Minibinder against a Bacteroidota NADH-flavin reductase: going through the interface residue by residue

The residue to look at first is a tryptophan, the only one in the target chain shown. It sits on a helical stretch crowded with phenylalanine, isoleucine and methionine, so most of this site is greasy and aromatic. Polar groups, including lysines, lie around it. The target is NADH-flavin reductase from Bacteroidota, and the chain shown may be one domain of it. The binder is a 72-residue minibinder with three helices. Structures and outcomes alike are computed here: whether a change helps or hurts binding is a prediction that no measurement has confirmed.

Target sequence: MKIVVFGATGTVGLEIVKQALERGYEVTAFARDPEKLSELRKSNLLIHKGDVLNSKDVEDSIARHDAVICSLGDGRIGKIRAKGTLNIIQSMDRLNIKRFICLSTLGVGDSYENLNFIWKHIMFGFFLKSAFKDHKLQEHYIFKSSLIFTIVRPSALINGAITNDFKIGFDGKFKDLNLKISKEDVANFLLEQLHKEDYLMQAVSISN
Starting binder: SREEREREREKERLTEELIRKLEEMKRQGKSLFEQAMFMVRFFQSHPIFPNEDINQVVEWFKAMDKDYFDEQ

Co-folded model of the target and the binder:
């Protein structure tokens, strides 16, 4: 199976690439600055240097692949997630490649009610306001698309180990959550969606 | 209950105060870390906010501090 990973040098994206290579996927890692990927010398890794805001770069990277995983981020800036995702969607439509798995964040849509007070009002209301708005617009573009998508909404990333012990698919009313999750568990869950049909055409929340 | 509504109104007032102070710090050119530390100290000084929630955010900032600015 041949996959393209966007945001491949980000916190989750790099972990996605590492785990995908270990599972024997053929991986194209898309990055504007691919230096973090240079140490991953694997025969099943192709590094595609490009800009996600450039439609030709995106289309060239997706051509002849089976699925796309999007883990785009620009920290607190909040200017590339939605625009980059729109370019990806449009390229996938033109190439008739349908399977799309996208990293979002807990708090978008009905999952806003899962957040604690500080995350609702200070983190997403001030420190990460722009990034949060960008995720909301990103999800909007995905829901309007014709792709076979899964949106994954993880809680706050922490330093930790793989646990495989987290809650999946809860709604906004569910309260028994620690509201944190490791990057390794998020990456594992995203890769599992390549073969699972449980969350097609939906957003799925995950958290310890 | 009346007590729960009063607690929620107090949280709202404190949040508005905190946001005003953070906005002023931003206008003054204070760093992200200075703003984050002020927020943490603000919550720690007000017992109405659960320690667990404060600690969760601190844990995130510690994790973000190593990787967040490299996410580009």
């Amino acid at each position: 199976m041949k996959i393209v990973v966007f945001g491949a040098t980000g916190t989750v994206g790099l972990e996605i690439v590492k785990q995908a290579l270990e599972r024997g996927y053929e991986v194209t890692a898309f990055a504007r600055d691919p230096e973090k990927l240079s140490e991953l010398r694997k025969s099943n890794l192709l590094i595609h240097k490009g800009d996600v805001l450039n439609s030709k770069d995106v289309e060239d990277s997706i051509a002849r692949h089976d699925a796309v995983i999007c883990s785009l981020g620009d920290g607190r800036i909040g200017k590339i997630r939605a625009k980059g995702t729109l370019n990806i969607i449009q390229s996938m439509d033109r190439l008739n490649i349908k399977r799309f798995i996208c990293l979002s964040t807990l708090g978008v849509g009905d999952s806003y009610e899962n957040l604690n007070f500080i995350w609702k009002h200070i983190m997403f209301g001030f420190f990460l306001k722009s990034a949060f708005k960008d995720h909301k617009l990103q999800e909007h573009y995905i829901f309007k698309s014709s792709l076979i998508f899964t949106i994954v909404r993880p809680s706050a990333l922490i330093n930790g180990a793989i646990t495989n012990d987290f809650k999946i698919g809860f709604d906004g009313k569910f309260k028994d959550l620690n509201l944190k999750i490791s990057k390794e568990d998020v990456a594992n869950f995203l890769l599992e969606q390549l073969h699972k049909e449980d969350y097609l055409m939906q957003a799925v929340s995950i958290s310890n | 209950s009346r007590e729960e509504r009063e607690r929620e109104r107090e949280k709202e007032r404190l949040t508005e105060e905190l946001i005003r102070k953070l906005e002023e710090m931003k206008r003054q050119g204070k760093s992200l870390f200075e703003q984050a530390m002020f927020m943490v100290r603000f919550f720690q000084s007000h017992p109405i906010f659960p320690n667990e929630d404060i600690n969760q955010v601190v844990e995130w900032f510690k994790a973000m501090d190593k990787d967040y600015f490299d996410e580009q």

In the starting model, binder helix 1 lies along the target's Phe117, Ile122 and Phe126, and helix 2 covers Phe127, Ile122 and Ile118. Helix 3 sits over Trp119, Met123 and Leu128, with Glu59 reaching the target's Lys180. Each candidate below changes the running best, which starts as this design.

The first candidate combines two replacements, Glu23 to Lys on helix 1 and Ile54 to Val on helix 3. This variant binds the target about equally, probably, so the running best stays. Residue 23 rests against the target's Phe126 either way, and residue 54 only grazes Ile118 before and after. The likely reason is that Phe126 is uncharged, so reversing the charge beside it matters little.

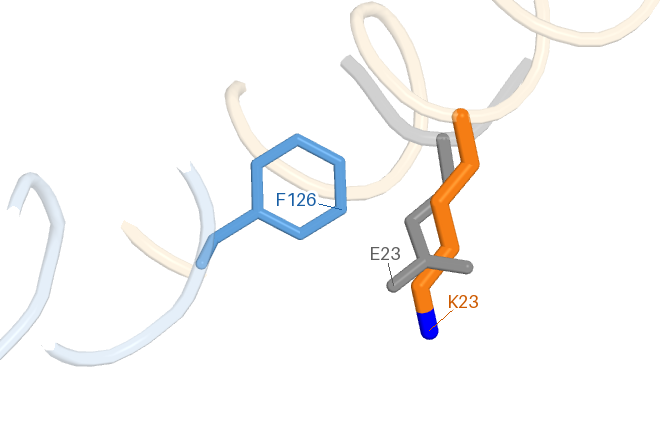
Close-up of Glu23 to Lys beside the target's Phe126, with the old side chain in gray, the new one in orange and the target residue in blue. The close-ups each come from a single predicted structure, whose polar contacts are dashed; only those that persist from model to model count as bonds in the text.

The next candidate carries Glu12 to Gln on helix 1, plus Gln56 to Glu and Glu59 to Ala on helix 3. In this variant, predicted recognition of the target is far poorer than in the running best, and it is dropped. Gln56 hydrogen-bonds to Trp119 and to the backbone of Leu179; Glu56 bonds to Asn116 and Trp119 instead. Glu59 touches Ile158 and forms a salt bridge with Lys180, while Ala59 does neither. Gln12 also loses a marginal touch on Phe117. Ala is probably too small to replace what Glu59 provides, but the three changes are not separated.

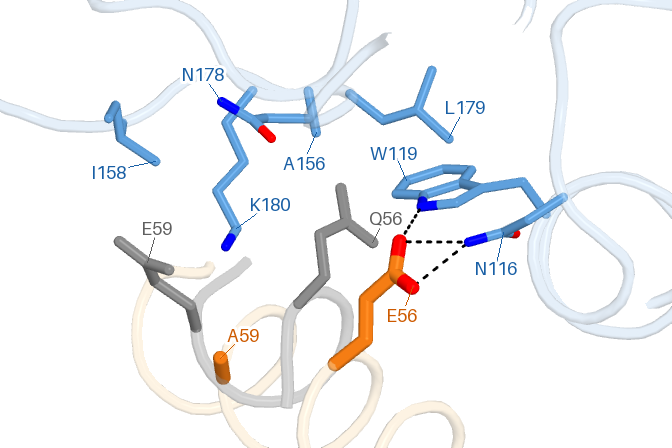
Close-up of Gln56 to Glu and Glu59 to Ala, with the target's Asn116, Trp119, Ala156, Ile158, Asn178, Leu179 and Lys180.

Now Lys11 to Asn on helix 1 with Asp53 to Asn at the start of helix 3. Relative to the running best, the pair makes the binder a far poorer binder of the target, by prediction, and it is not kept. Lys11 lies against Phe117, and Asn11 hardly reaches it, plausibly because its side chain is shorter. Asn53 actually gains a hydrogen bond to Asn116 and contact with Ile118. Elsewhere, Gln56 loses its hydrogen bonds and Met39 its contact with Ile122. These contacts don't fully explain so large a drop.

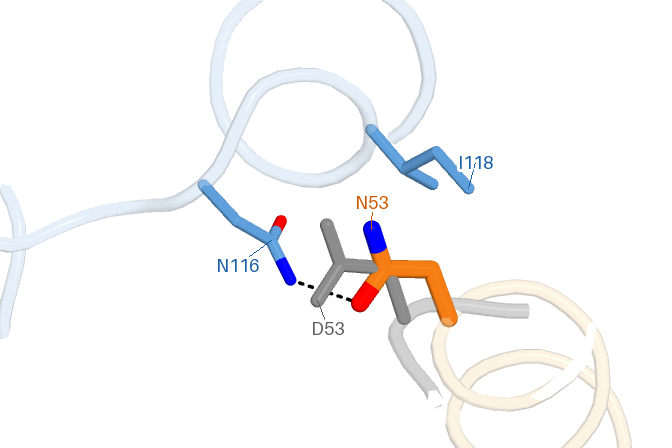
Close-up of Asp53 to Asn, with the target's Asn116 and Ile118.

Next, Thr15 to Leu on helix 1 and Leu32 to Val on helix 2. This variant binds the target better, probably, and becomes the running best. Thr15 touches only Phe117, whereas Leu15 reaches Phe117, His121 and Ile122. Val32 keeps its contact with Arg76 but gives up Phe127. A larger nonpolar side chain at 15 suits this greasy patch, which is a reasonable inference for the gain, though the pair was not split.

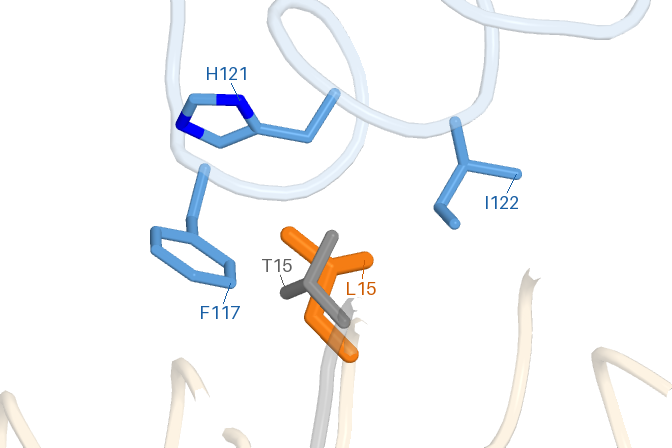
Close-up of Thr15 to Leu, with the target's Phe117, His121 and Ile122.

On that new background come Phe43 to Leu on helix 2, and Gln56 to Ile and Trp60 to Phe on helix 3. In this variant, predicted recognition of the target is improved over the running best, so all three are carried forward. Leu43 keeps both of Phe43's neighbors, Ile118 and Ile122. Phe60 keeps all of Trp60's: Trp119, Met123, Leu128, Ala156 and Leu157. Ile56 cannot make Gln56's side-chain hydrogen bonds and rests on Lys180 instead. The contacts don't show where the gain comes from, and no single replacement can claim it.

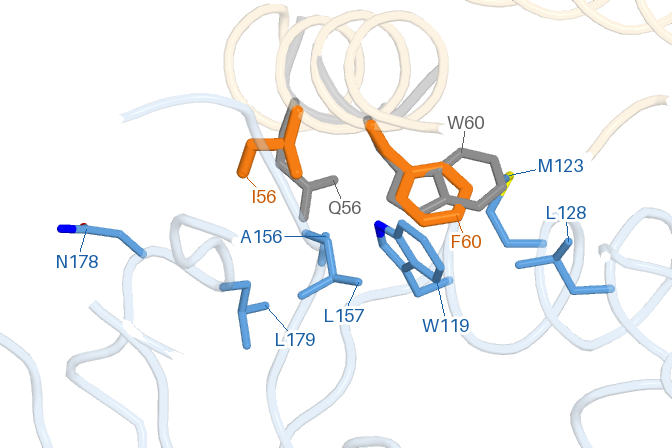
Close-up of Trp60 to Phe and Gln56 to Ile, with the target's Trp119, Met123, Leu128, Ala156, Leu157, Asn178 and Leu179.

The following candidate has Leu15 to Met on helix 1 and Met39 to Ala on helix 2. Relative to the running best, this makes the binder a poorer binder of the target, by prediction, and it is set aside. Met15 still touches Phe117, His121 and Ile122. Ala39 keeps Phe127 but loses Ile122, as expected of a smaller side chain. The binder also shifts in its modelled position, and Ile56, Val57 and Glu59 each lose a contact, so the cause stays open.

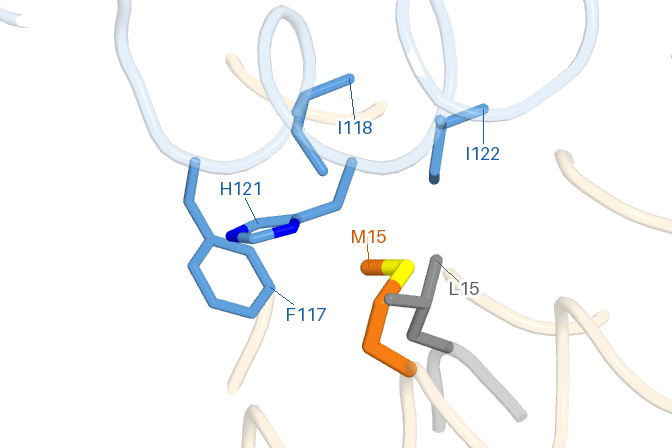
Close-up of Leu15 to Met, with the target's Phe117, Ile118, His121 and Ile122.

Then Lys21 to Leu on helix 1 and Asp53 to Glu on helix 3. This variant binds the target about equally, probably, and the running best is unchanged. Residue 21 has no lasting contact in either form. Glu53 sits more firmly against Asn116 than Asp53 does, perhaps because it is longer, while Glu59 loses its salt bridge with Lys180.

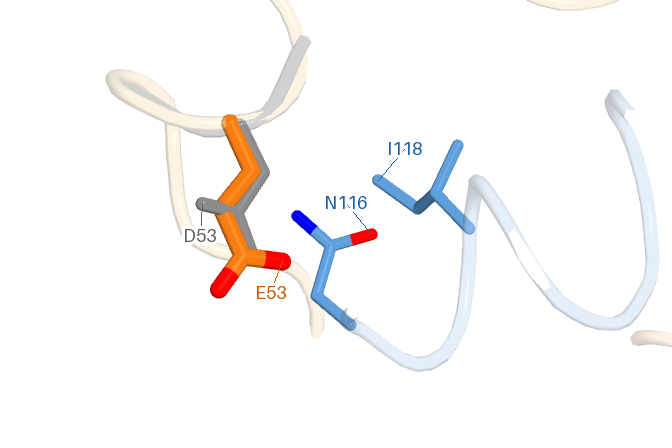
Close-up of Asp53 to Glu, with the target's Asn116 and Ile118.

Two helix 1 replacements follow, Glu3 to Arg and Glu12 to Leu. In this variant, predicted recognition of the target is equal to that of the running best, which stays. Residue 3 is away from the target in both forms. Leu12 settles against Phe117, which Glu12 only grazes, as a nonpolar side chain plausibly would. The added contact brings no predicted gain.

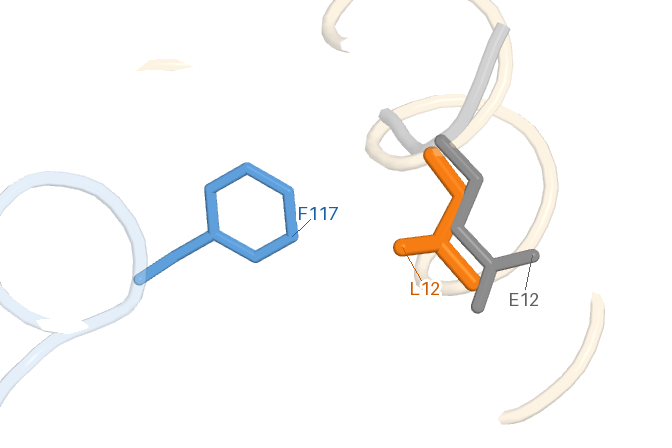
Close-up of Glu12 to Leu, with the target's Phe117.

Next, Glu59 to Tyr on helix 3 and Tyr68 to Phe in the C-terminal loop. Relative to the running best, this makes an equivalent binder of the target, by prediction, and nothing is carried forward. Tyr59 still covers Ile158 but loses the salt bridge with Lys180. Phe68 keeps Gly75, Arg76 and Leu128, so the aromatic ring seems to matter more there than the hydroxyl.

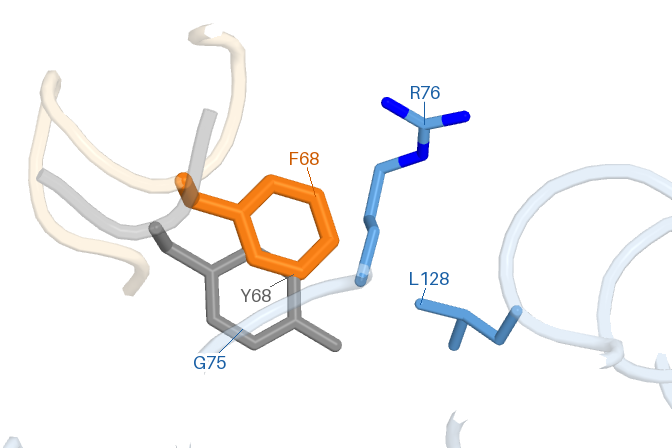
Close-up of Tyr68 to Phe, with the target's Gly75, Arg76 and Leu128.

Met39 to Ala returns on helix 2, now with Glu52 to Ser on helix 3 and Asp67 to Ile in the loop. This variant binds the target about equally, probably, and the running best stands. Ala39 again keeps Phe127 and loses Ile122. Residue 52 is clear of the target. Ile67, being uncharged, cannot keep Asp67's salt bridge with Lys36, but Asp65 also pairs with that lysine, which may cover the loss.

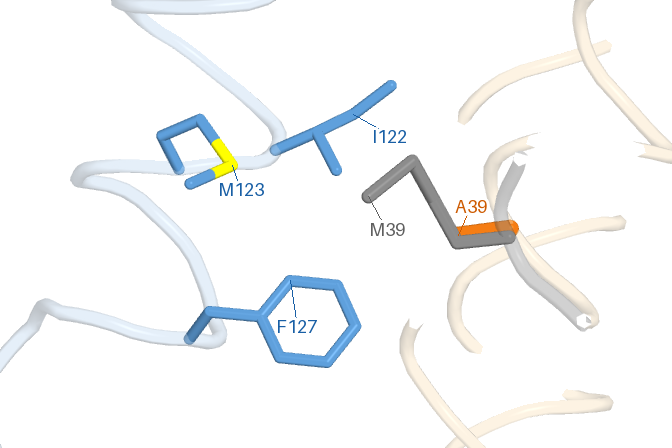
Close-up of Met39 to Ala, with the target's Ile122, Met123 and Phe127.

The next pair is Ile19 to Thr on helix 1 and Ala36 to Ile on helix 2. In this variant, predicted recognition of the target matches that of the running best, so the design is unchanged. Ile19 touches Phe126, and the smaller, more polar Thr19 does not. Ile36 stays on Phe127, as Ala36 does, with more nonpolar surface; that may offset the loss.

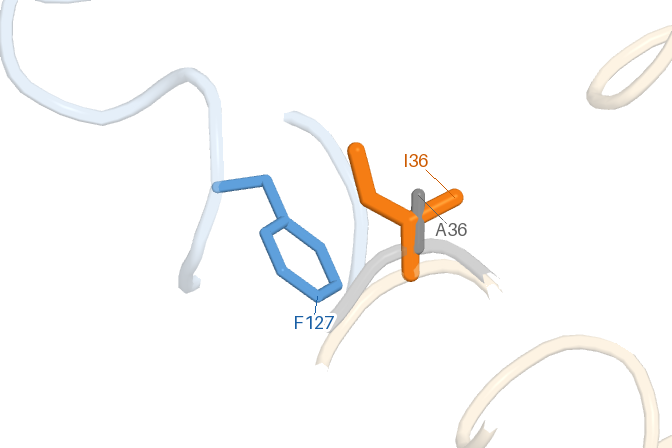
Close-up of Ala36 to Ile, with the target's Phe127.

Another trio follows: Ile19 to Val, Asp53 to Glu, and Glu71 to Ala near the C-terminus. Relative to the running best, it gives an equivalent binder of the target, by prediction, and is not adopted. Val19 loses Phe126, likely through its smaller size. Glu53 again rests on Asn116 while Glu59's salt bridge goes, and Ala71 just grazes Ile77.

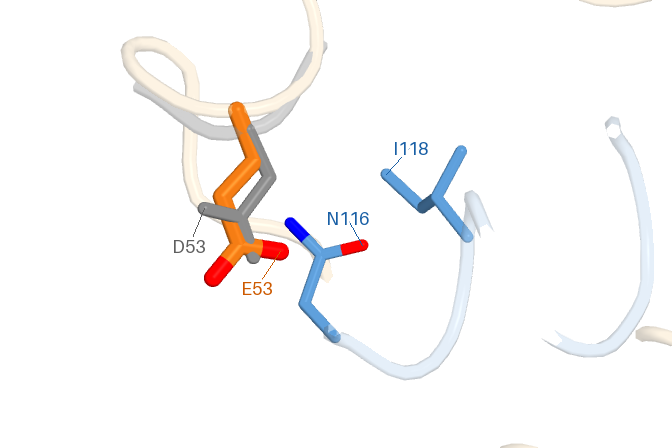
Close-up of Asp53 to Glu, with the target's Asn116 and Ile118.

Now Glu12 to Arg on helix 1 and Ile56 back to Gln on helix 3. This variant binds the target about equally, probably, and the running best keeps Ile56. Arg12 grazes Phe117 just as Glu12 does. Gln56 regains its hydrogen bonds to Trp119 and the backbone of Leu179, and still touches Lys180. Its polar side chain probably pays a cost for leaving water that offsets those bonds.

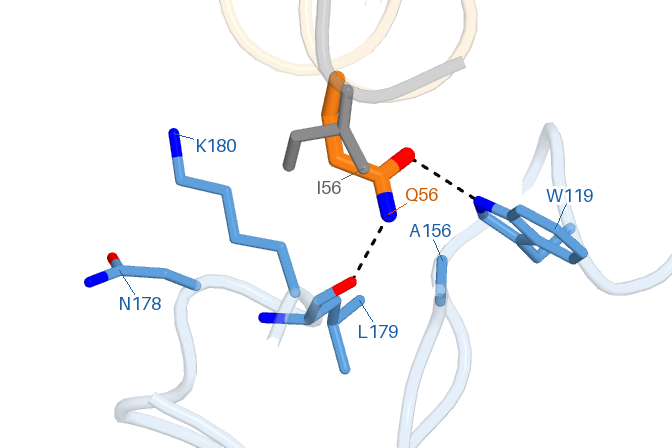
Close-up of Ile56 to Gln, with the target's Trp119, Ala156, Asn178, Leu179 and Lys180.

Then Glu8 to Tyr on helix 1 and Ile54 to Leu on helix 3. In this variant, predicted recognition of the target is poorer than in the running best, and it is dropped. Tyr8 lies fully against Phe117, where Glu8 only grazes it, and Leu54 touches Ile118 as lightly as Ile54. Met64 loses Thr11. The contacts don't explain the decline.

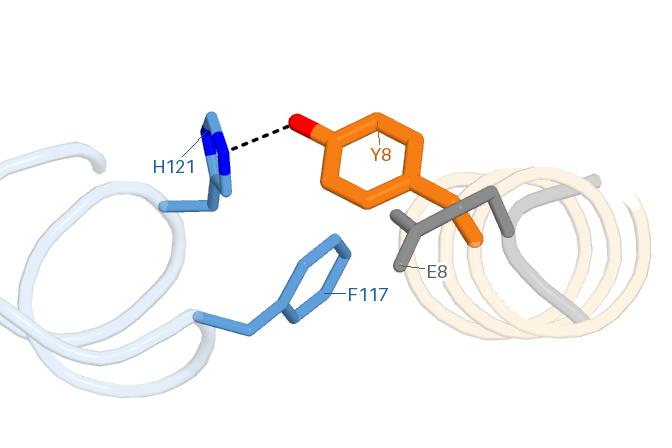
Close-up of Glu8 to Tyr, with the target's Phe117 and His121.

The last candidate joins Ile19 to Leu and Glu23 to Ser on helix 1 with Asp65 to Ser in the loop. Relative to the running best, it is an equivalent binder of the target, by prediction, so nothing changes. Leu19 keeps Phe126, and Ser23 grazes it as Glu23 does. Ser65 has no charge to pair with Lys36, though Asp67 still can, which may be why the loss is tolerated.

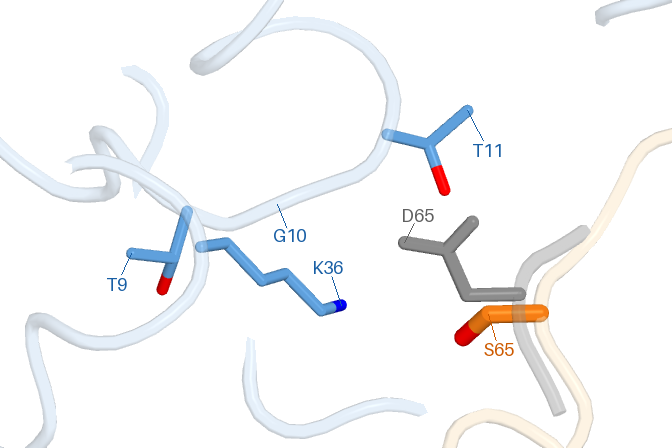
Close-up of Asp65 to Ser, with the target's Thr9, Gly10, Thr11 and Lys36.

The overall best is therefore the design carrying Thr15 to Leu, Leu32 to Val, Phe43 to Leu, Gln56 to Ile and Trp60 to Phe, predicted to bind better than the start.

Final binder: SREEREREREKERLLEELIRKLEEMKRQGKSVFEQAMFMVRFLQSHPIFPNEDINIVVEFFKAMDKDYFDEQ

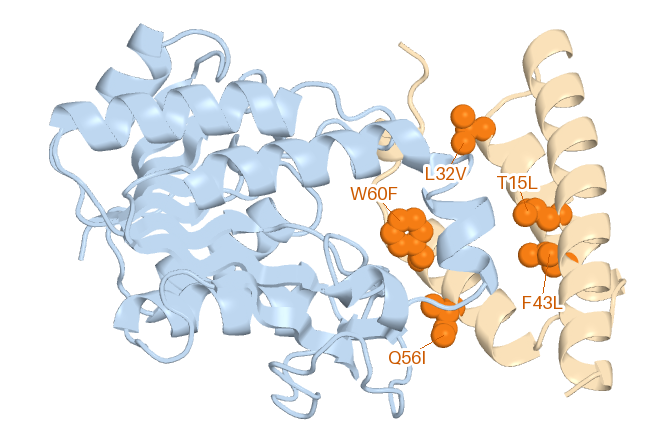
The whole final complex, with the target in pale blue, the binder in pale orange, and the side chains that differ from the start as orange spheres.

What does this target want from a binder? The predictions favor a nonpolar face across the Phe117 to Leu128 stretch. Position 15 wants a good-sized nonpolar side chain; Leu came in with a gain and Met with a loss, each alongside another change. Leu at 43 and Phe at 60 fill their places well, as part of a winning trio. Position 56 takes Ile or Gln about equally, while Glu there appeared only in a much weaker combination. Position 59 should keep touching Ile158: Glu or Tyr serves, and Ala is best avoided. Keep Lys at 11, since Asn there came with a large drop, though Asp53 changed too. At 53, Asp and Glu look interchangeable, and Asn is suspect for the same shared reason. An aromatic belongs at 68, and at least one acid at 65 or 67 seems sensible for Lys36. Positions 19 and 23 are forgiving. Finally, don't chase contact for its own sake: Leu12 and Tyr8 both gained a hold on Phe117, and neither candidate was predicted to improve.